# Shaping a minibinder for a Neisseriaceae esterase

The target, an esterase from Neisseriaceae: MHLTNTITLNQKTFRVYRADNTPADAPLVLTFLQPHEADALAALLSDGLVLLSADESDWEHSFTPWPAPRVFKKAADFSGGAADYLAWLADVLSDIEGRLNLRPQWRGIAGYSLAGLFAAWCAYQKSPFEKIACISGSLWFDGWTDFAAANAMPKPPQRAYFSIGDTEKNSKNPRMAAVEDNMRFTENLWRGRGIQTAFALNSGSHFHQVPERLAAAVSYLTEAV

The starting binder, an 84-residue helical minibinder: MSREEIREELIEFFDDVEDLLEYEDWSGMQGDMKEVEKVRDELAGYVDKLEEFLDDPEKAEIIDEILKDPYYAEVVKRLYKAQI

A model of the two together, with the target as the first chain:
Amino acid sequence: MHLTNTITLNQKTFRVYRADNTPADAPLVLTFLQPHEADALAALLSDGLVLLSADESDWEHSFTPWPAPRVFKKAADFSGGAADYLAWLADVLSDIEGRLNLRPQWRGIAGYSLAGLFAAWCAYQKSPFEKIACISGSLWFDGWTDFAAANAMPKPPQRAYFSIGDTEKNSKNPRMAAVEDNMRFTENLWRGRGIQTAFALNSGSHFHQVPERLAAAVSYLTEAV
Amino acid sequence: MSREEIREELIEFFDDVEDLLEYEDWSGMQGDMKEVEKVRDELAGYVDKLEEFLDDPEKAEIIDEILKDPYYAEVVKRLYKAQI
Repeated sequence: MHLTNTITLNQKTFRVYRADNTPADAPLVLTFLQPHEADALAALLSDGLVLLSADESDWEHSFTPWPAPRVFKKAADFSGGAADYLAWLADVLSDIEGRLNLRPQWRGIAGYSLAGLFAAWCAYQKSPFEKIACISGSLWFDGWTDFAAANAMPKPPQRAYFSIGDTEKNSKNPRMAAVEDNMRFTENLWRGRGIQTAFALNSGSHFHQVPERLAAAVSYLTEAV
Repeated sequence: MSREEIREELIEFFDDVEDLLEYEDWSGMQGDMKEVEKVRDELAGYVDKLEEFLDDPEKAEIIDEILKDPYYAEVVKRLYKAQI
């Protein structure tokens, strides 16, 4: 698939990738990547879906479900803007789909890192996403496992994919070192709720083979049952 | 070591970070994702080092002064962004 459209809404850029023969009812997957990352991912994906990539820059606000202290001493605190961001994304999806005459049979969300936390949090919301991919997701985020265990899902996703690099637990930051355990906890919890899940422990760091890890996730979400 | 010498070493540290961030951007524009990944792993080491510097009260004070310059504030923002 290749870049077919670039759409700017409120100074935020959305890149649309598909093949020329993609049907109007092809599934749509939203992700959050820089242009070169989205290009690399699109080059690894099979045809038959629409990939939509948002270049979101305000991560500490847009991807976090509630306020929490910064991880790094000179970083911004997390301000918990995810609910407003999700509401805006639902409007963006409706607008883009209308402009491009798309009627996706289903919508998925795939998030890497802090966007992976956002993707997982969307499973607990009234959202357009039926399939979730959480790739090296920041599930170390303060209060995540308690929230995930204590809250019902209005409409549980059909499928969820989780992956983590096998060295990410070795972080010198003690909050971030919990990430693999918390991801395994989350995947097991969702499986117990009847969600079809997969888990991959990848070789390498947070930064190793990121387009390939995302492509494996999207391929799982698009698999025929 | 004098305060001035510490400041010069900290400036050199941030200049090295900025050079590496610029190289990451260039590598991304070339489509070389393997090189981008190597740079991001190296930047993780710089994050660890910066966090260590900030545990030293004298260095933390000097870093706060350096970060009043928007140029270096942006370098630190970009450095941290890669890790979350």

The binder starts out lying across several features of the target: a loop carrying F72, K73 and K74, a stretch from S205 to P211 that includes F207, and a patch around H36. Its second helix makes many of the contacts, while its C-terminal end reaches the target's W59, E60 and S113.

All structures and binding effects described here are computed predictions, not experimental measurements. Each trial makes its substitutions in the baseline, the best design up to that point, and is compared with it. Substituted residues always belong to the binder.

Trial 1. M33→S, V36→T and E37→I alter helix 2, where M33 rests against the target's H36 and P211, V36 grazes H36, and E37 lies against F207 and H208. The variant is a much poorer predicted binder. I37 keeps those neighbors and adds the target's Q209, but S33 and T36 make no lasting contact. Serine is probably too short to replace methionine's nonpolar surface, though the substitutions cannot be judged separately.

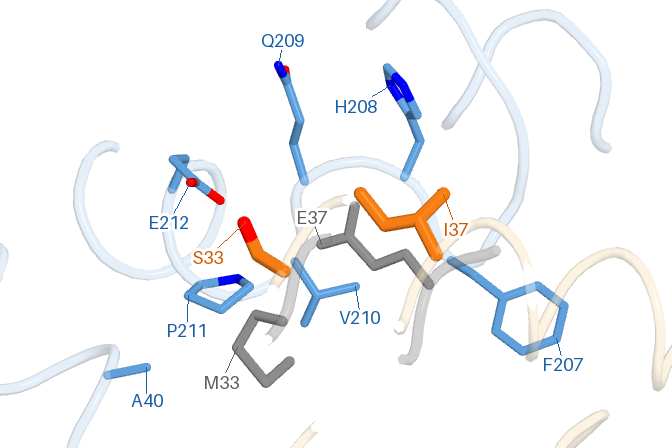
E37→I and M33→S near the target's F207, H208, Q209 and P211, with old side chains gray, new ones orange and target residues blue. Throughout, dashed lines are the polar contacts of just the one model drawn; only those that persist from model to model count as bonds in the text.

Trial 2. Next come D48→S, L67→Q and A82→E. D48 forms a salt bridge with the target's K172, L67 leans on K74, and A82 just reaches F207. The set is predicted to impair binding severely. The binder shifts position, and none of the new residues holds a contact. Losing a charge pair while making nonpolar positions polar may explain it.

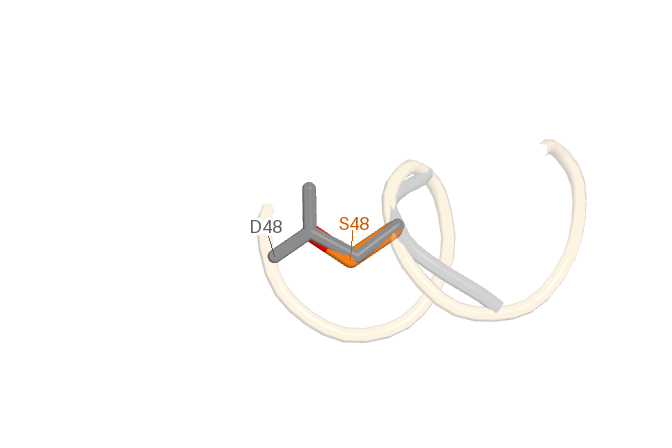
D48→S with the two binders superimposed and no target residues drawn.

Trial 3. Q83→W and I84→L change the C-terminus. Q83 sits against the target's F72 and F207. I84 touches E60 and F72, and its backbone hydrogen-bonds to S113, L114 and S138. The pair is predicted to improve binding and enters the baseline. W83 keeps both phenylalanines, adds M176 and H206, and makes a backbone hydrogen bond to S113. L84 trades F72 for W59 and F78 and loses the S138 bond. Elsewhere, the binder's A44 meets F207 and its Y80 bonds to the backbone of K74. Tryptophan's broad ring plausibly fills this largely aromatic space better than glutamine, although it is not tested alone.

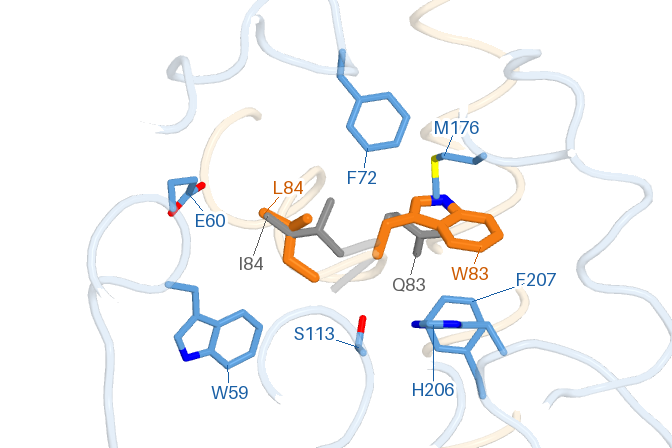
I84→L and Q83→W among the target's W59, E60, F72, S113, M176, H206 and F207.

Trial 4. E51→D and L67→I both preserve chemical character. E51 lies on the target's F72 and K73, pairing with the lysine's charge and hydrogen-bonding to its backbone, while L67 touches K74. Predicted binding is far weaker. The binder can no longer be placed reliably, so new contacts are unknown. Aspartate is one carbon shorter than glutamate and may fall short of K73, or isoleucine's branching may fit poorly in helix 3.

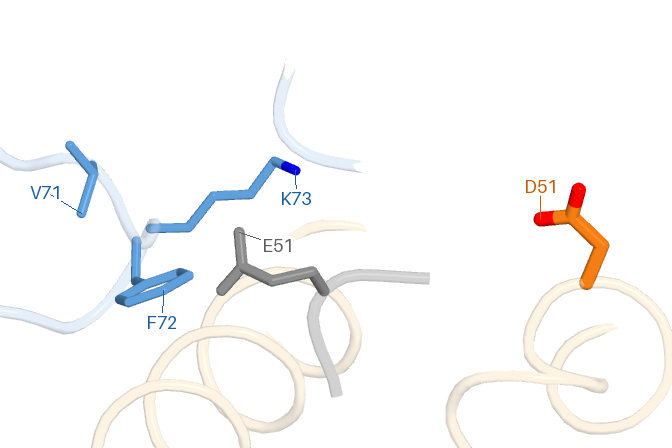
E51→D overlaid on the earlier pose, beside the target's V71, F72 and K73.

Trial 5. The substitutions are R40→K, D48→N and D64→E. R40 pairs with the target's E37 and rests on F207, D48 now only brushes K172, and D64 pairs with K74. Together they are predicted to impair binding sharply. The pose changes, leaving these positions without stable partners. K40 and E64 keep their charges, which suggests that shape and reach also matter. Lysine, for example, lacks the flat guanidinium group that arginine can lay against a ring.

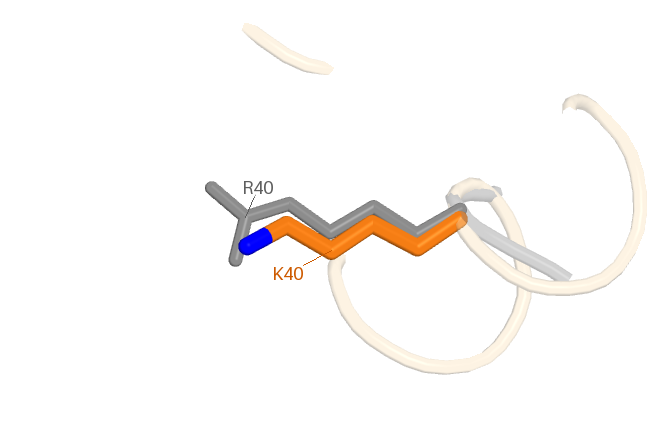
R40→K in an overlay of the two binders, without target residues.

Trial 6. A44→E, V47→S and A82→H replace small nonpolar residues: both alanines touch the target's F207, and V47 touches F72. This gives a far poorer predicted binder, which settles elsewhere with none of the new side chains engaged. Polar groups pay a price for leaving water, and phenylalanine rings probably offer them little in return.

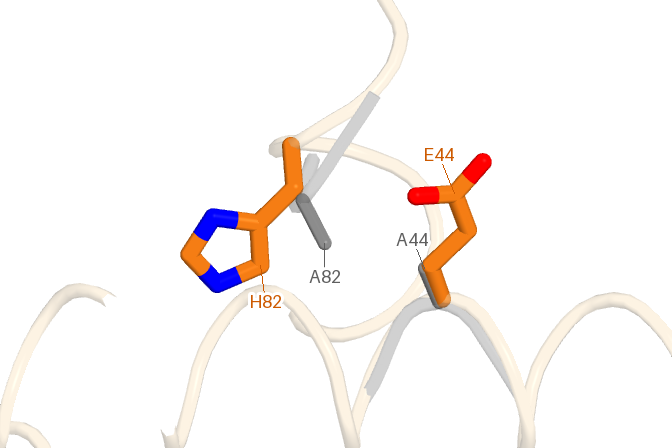
A82→H and A44→E on superimposed binders, with no target residues drawn.

Trial 7. K81→R, A82→L and L84→I revisit the C-terminus. In the baseline, K81 hydrogen-bonds to the backbone of the target's S57, A82 touches F207, and L84 contacts W59, E60 and F78. The result is a better predicted binder and becomes the baseline. R81 keeps the S57 bond and also rests on W59 and pairs with E60, as lysine did in the starting design. L82 stays on F207. The restored I84 touches E60 and W140, retaining the backbone bonds to S113 and L114. The binder's D41 loses its hydrogen bond to S205, and W83 loses its bond to S113. Arginine's reach and leucine's larger nonpolar surface may outweigh those losses, but the credit is shared.

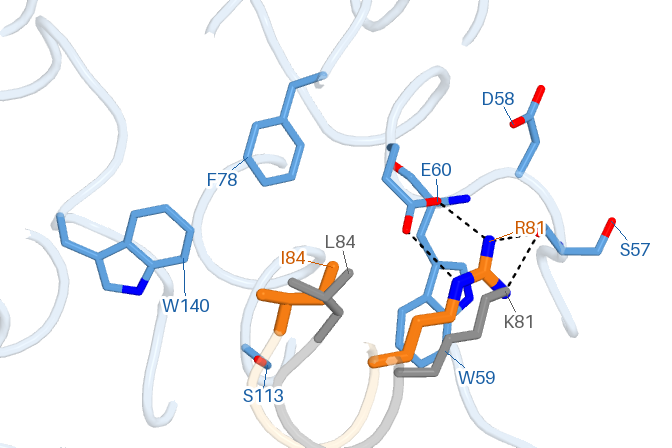
L84→I and K81→R beside the target's S57, W59, E60, F78, S113 and W140.

Trial 8. This trial combines G28→S, E51→Q and Y80→V. G28, in helix 1, skims the target's H36. E51 engages F72 and K73, and Y80 spreads over F72, K74 and A75. The combination is predicted to impair binding heavily, and no dependable pose emerges. Glutamine cannot form a salt bridge and valine covers much less surface than tyrosine, so the hold on this loop likely weakens from both sides.

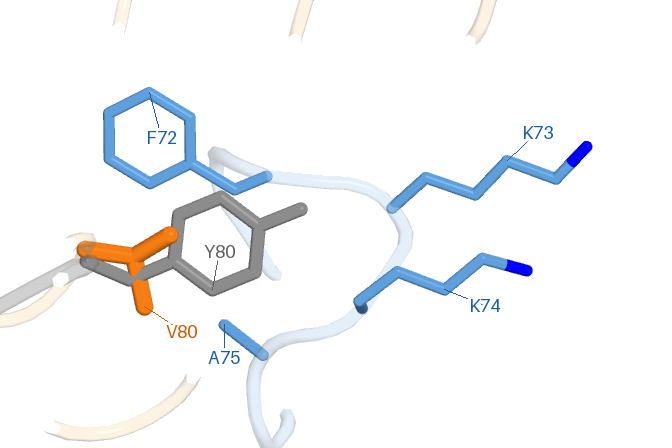
Y80→V next to the target's F72, K73, K74 and A75.

Trial 9. G28→N and L82→F enlarge the glycine near the target's H36 and the leucine on F207. The design is a much poorer predicted binder. N28 gains a hydrogen bond to Q34, F82 still touches F207, and the binder's D41 regains its bond to S205. However, the binder's M33 leaves the target's A40 and P211, and its A44 leaves F207. Extra bulk may lift helix 2 off the surface, at a cost the new hydrogen bonds do not repay.

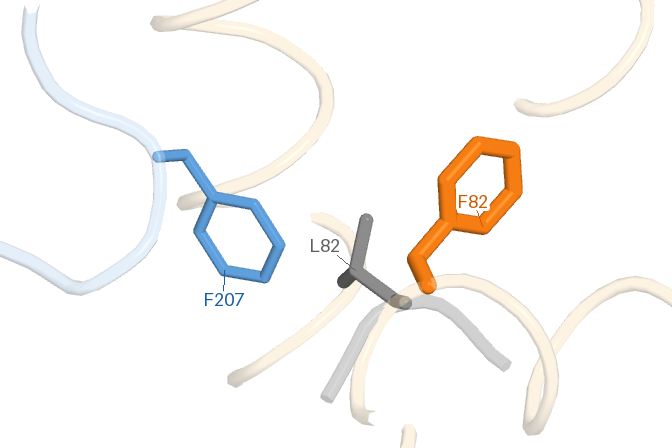
L82→F beside the target's F207.

Trial 10. D48→E lengthens a residue at the fringe of the target's K172, and D64→Y replaces the partner of K74. A large loss of binding is predicted. The binder docks differently, with neither new residue in steady contact. Tyrosine cannot balance lysine's charge, making the lost K74 salt bridge a plausible cause.

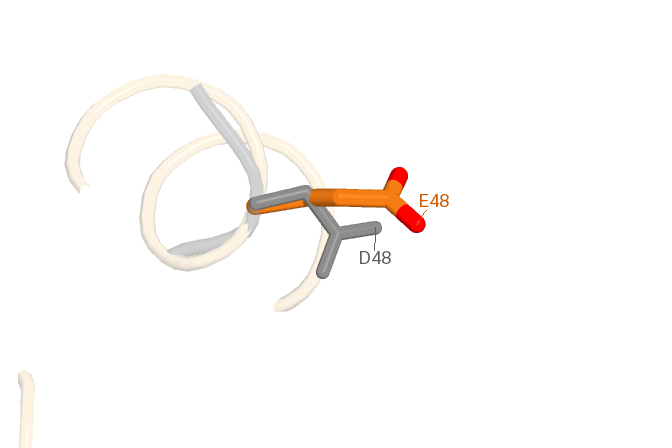
D48→E with the binders overlaid and no target residues shown.

Trial 11. E37→K reverses a charge and I84→V shortens the last residue. The binder's E37 lies on the target's F207 and H208, hydrogen-bonding to H208 and the backbone of Q209, while I84 touches E60 and W140. The pair is predicted to impair binding greatly. In the altered pose, K37 has no regular partner, and V84 touches V71 and L114 with a backbone bond to S138. Lysine's side chain cannot accept hydrogen bonds as glutamate's does, and valine may underfill isoleucine's place.

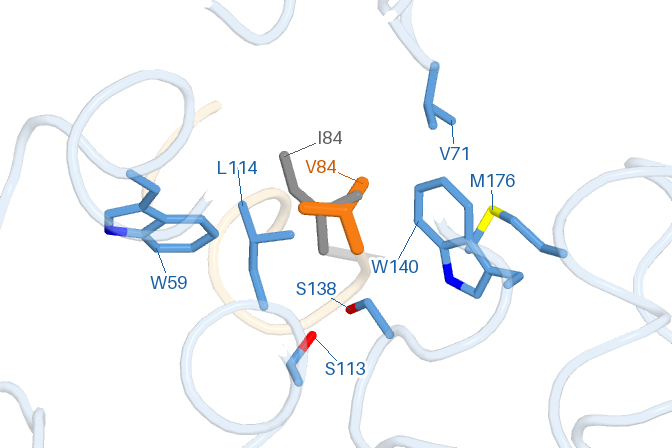
I84→V among the target's V71, S113, L114, S138 and W140.

Trial 12. E51→M and D64→K replace the acids paired with the target's K73 and K74. The variant is a far poorer predicted binder, adopting another pose in which neither position stays in contact. Methionine offers length without charge, and K64 would face another positive charge. Both lysines on this loop seem to prefer acidic partners.

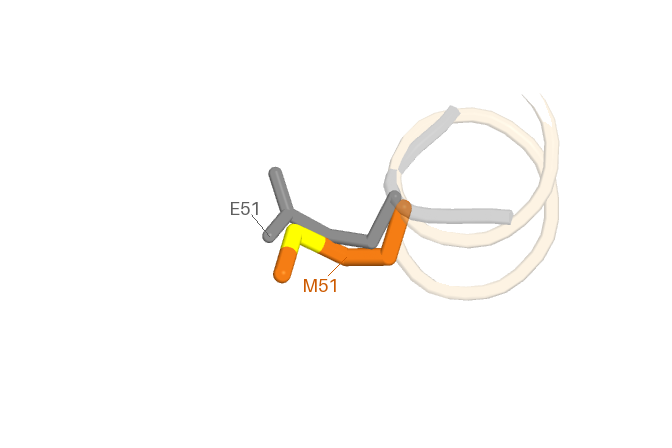
E51→M on the superimposed binders, with no target residues drawn.

Trial 13. Here the substitutions are M33→Q, D41→S and D64→M. M33 nestles against the target's H36, A40 and P211, D41 lightly touches S205 and F207, and D64 pairs with K74. They are predicted to impair binding substantially. The binder moves, and the new residues find no consistent contacts. Glutamine is close to methionine in size but polar, so it may suit that patch poorly, and M64 gives up the salt bridge.

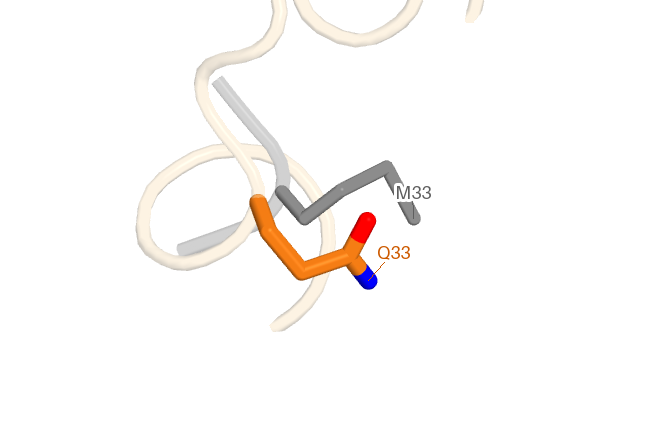
M33→Q in an overlay of the binders, without target residues.

Trial 14. G28→T and D48→Y change residues in marginal contact with the target's H36 and K172, while L54→K changes one lying against K73 and K74. Predicted binding falls steeply. In a different pose, T28 makes a backbone hydrogen bond to Q34, but Y48 and K54 are unengaged. Leucine can rest on the hydrocarbon stems of lysines, whereas another lysine probably repels them.

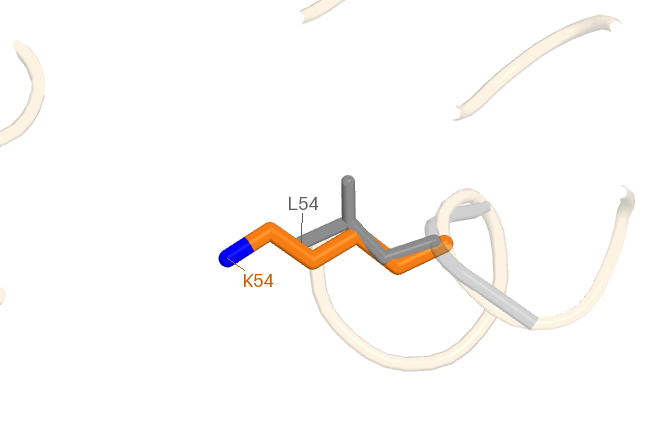
L54→K with the two binders aligned and no target residues shown.

Trial 15. E37→V, D41→N and L54→E all lie along helix 2. E37 bonds to the target's H208 and Q209, D41 skirts S205 and F207, and L54 rests on K73 and K74. This is a much poorer predicted binder, with a placement too uncertain to read contacts from. Valine cannot supply glutamate's hydrogen bonds, and any attraction between E54 and the lysines appears insufficient to compensate.

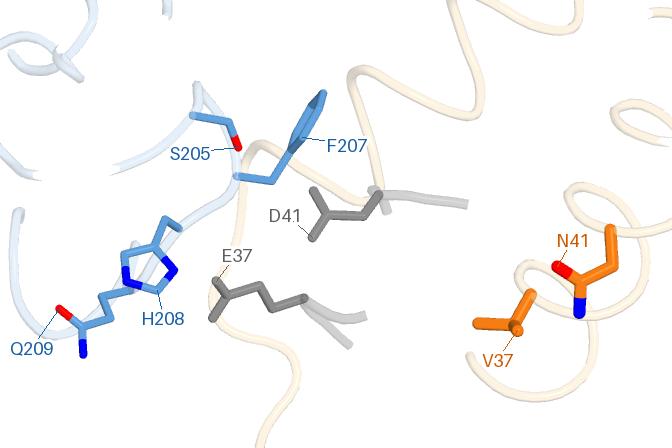
E37→V and D41→N overlaid on the earlier pose, near the target's S205, F207, H208 and Q209.

Trial 16. L54→N and D64→S alter partners of the target's K73 and K74, and R81→E alters the residue that meets S57, W59 and E60. The set is predicted to impair binding severely. The pose shifts and these contacts disappear. E81 would bring a negative charge up to the target's E60, which probably compounds the losses at the lysine loop.

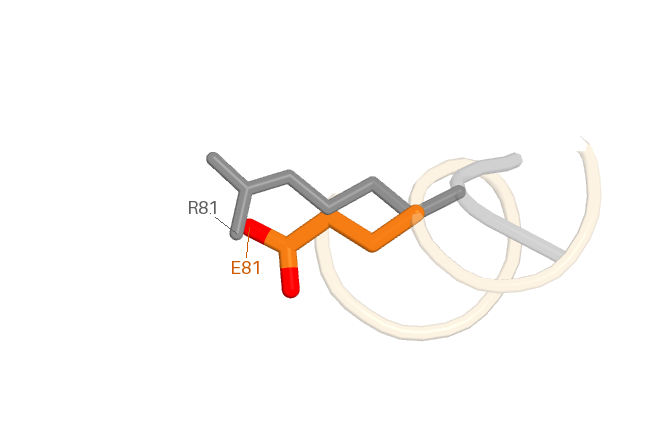
R81→E on overlaid binders, with no target residues drawn.

Trial 17. D41→N and D48→T replace aspartates in slight contact with the target's S205, F207 and K172. I84→K replaces the isoleucine against E60 and W140. The outcome is a far poorer predicted binder, repositioned and without lasting contacts at these positions. Despite the nearby E60, lysine may be ill suited to a site bordered by W140 and L114.

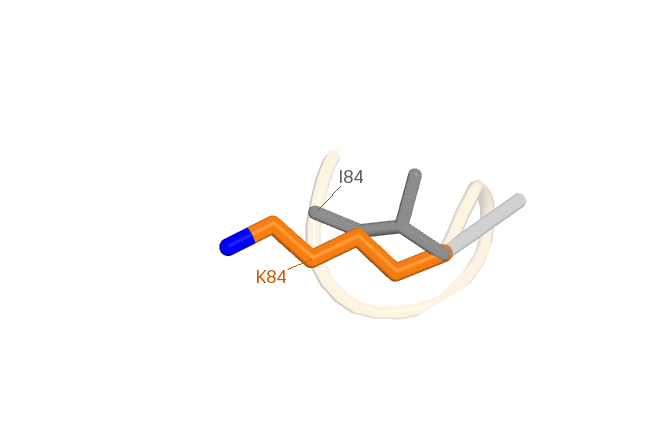
I84→K with the binders superimposed and no target residues shown.

The best design overall comes from trial 7: MSREEIREELIEFFDDVEDLLEYEDWSGMQGDMKEVEKVRDELAGYVDKLEEFLDDPEKAEIIDEILKDPYYAEVVKRLYRLWI

It differs from the start by K81→R, A82→L and Q83→W, with position 84 back at isoleucine. It is a far better predicted binder than the starting design, and its interface is modelled with confidence.

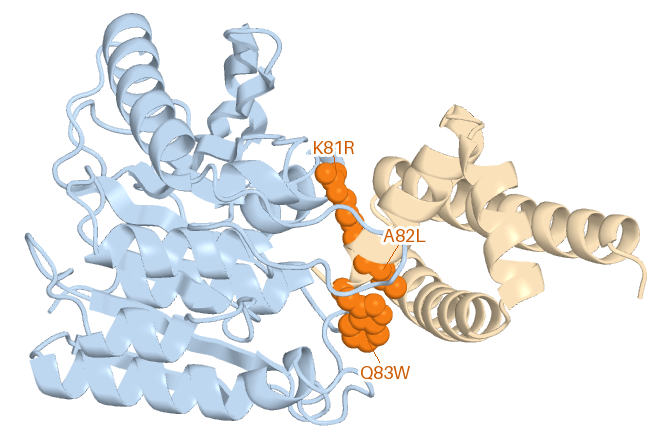
The final complex, with the target pale blue, the binder pale orange and side chains that differ from the start as orange spheres.

What does this target want? Every trial changes several residues, so the preferences at single positions are inferences. The predictions favor a substantial C-terminal anchor: Y80 on the target's F72 loop, R81 against W59 and E60, L82 on F207, W83 among F72, M176, H206 and F207, and I84 with its backbone bonded to S113 and L114.

They also favor acids at binder positions 51, 55 and 64 facing K73 and K74, with leucines at 54 and 67 against those lysines. Along helix 2, the preferred pattern is nonpolar M33, A44 and V47, glutamate at 37 to bond with H208 and Q209, and arginine at 40 to pair with the target's E37.

The predictions argue against polar residues at the nonpolar contacts, like charges facing K73, K74 or E60, and assuming that a similar side chain can stand in at a salt bridge. Even the lightly engaged G28, D41 and D48 deserve caution: every variant that changes one is a much poorer predicted binder, though their sparse contacts do not explain why and the accompanying substitutions may be responsible.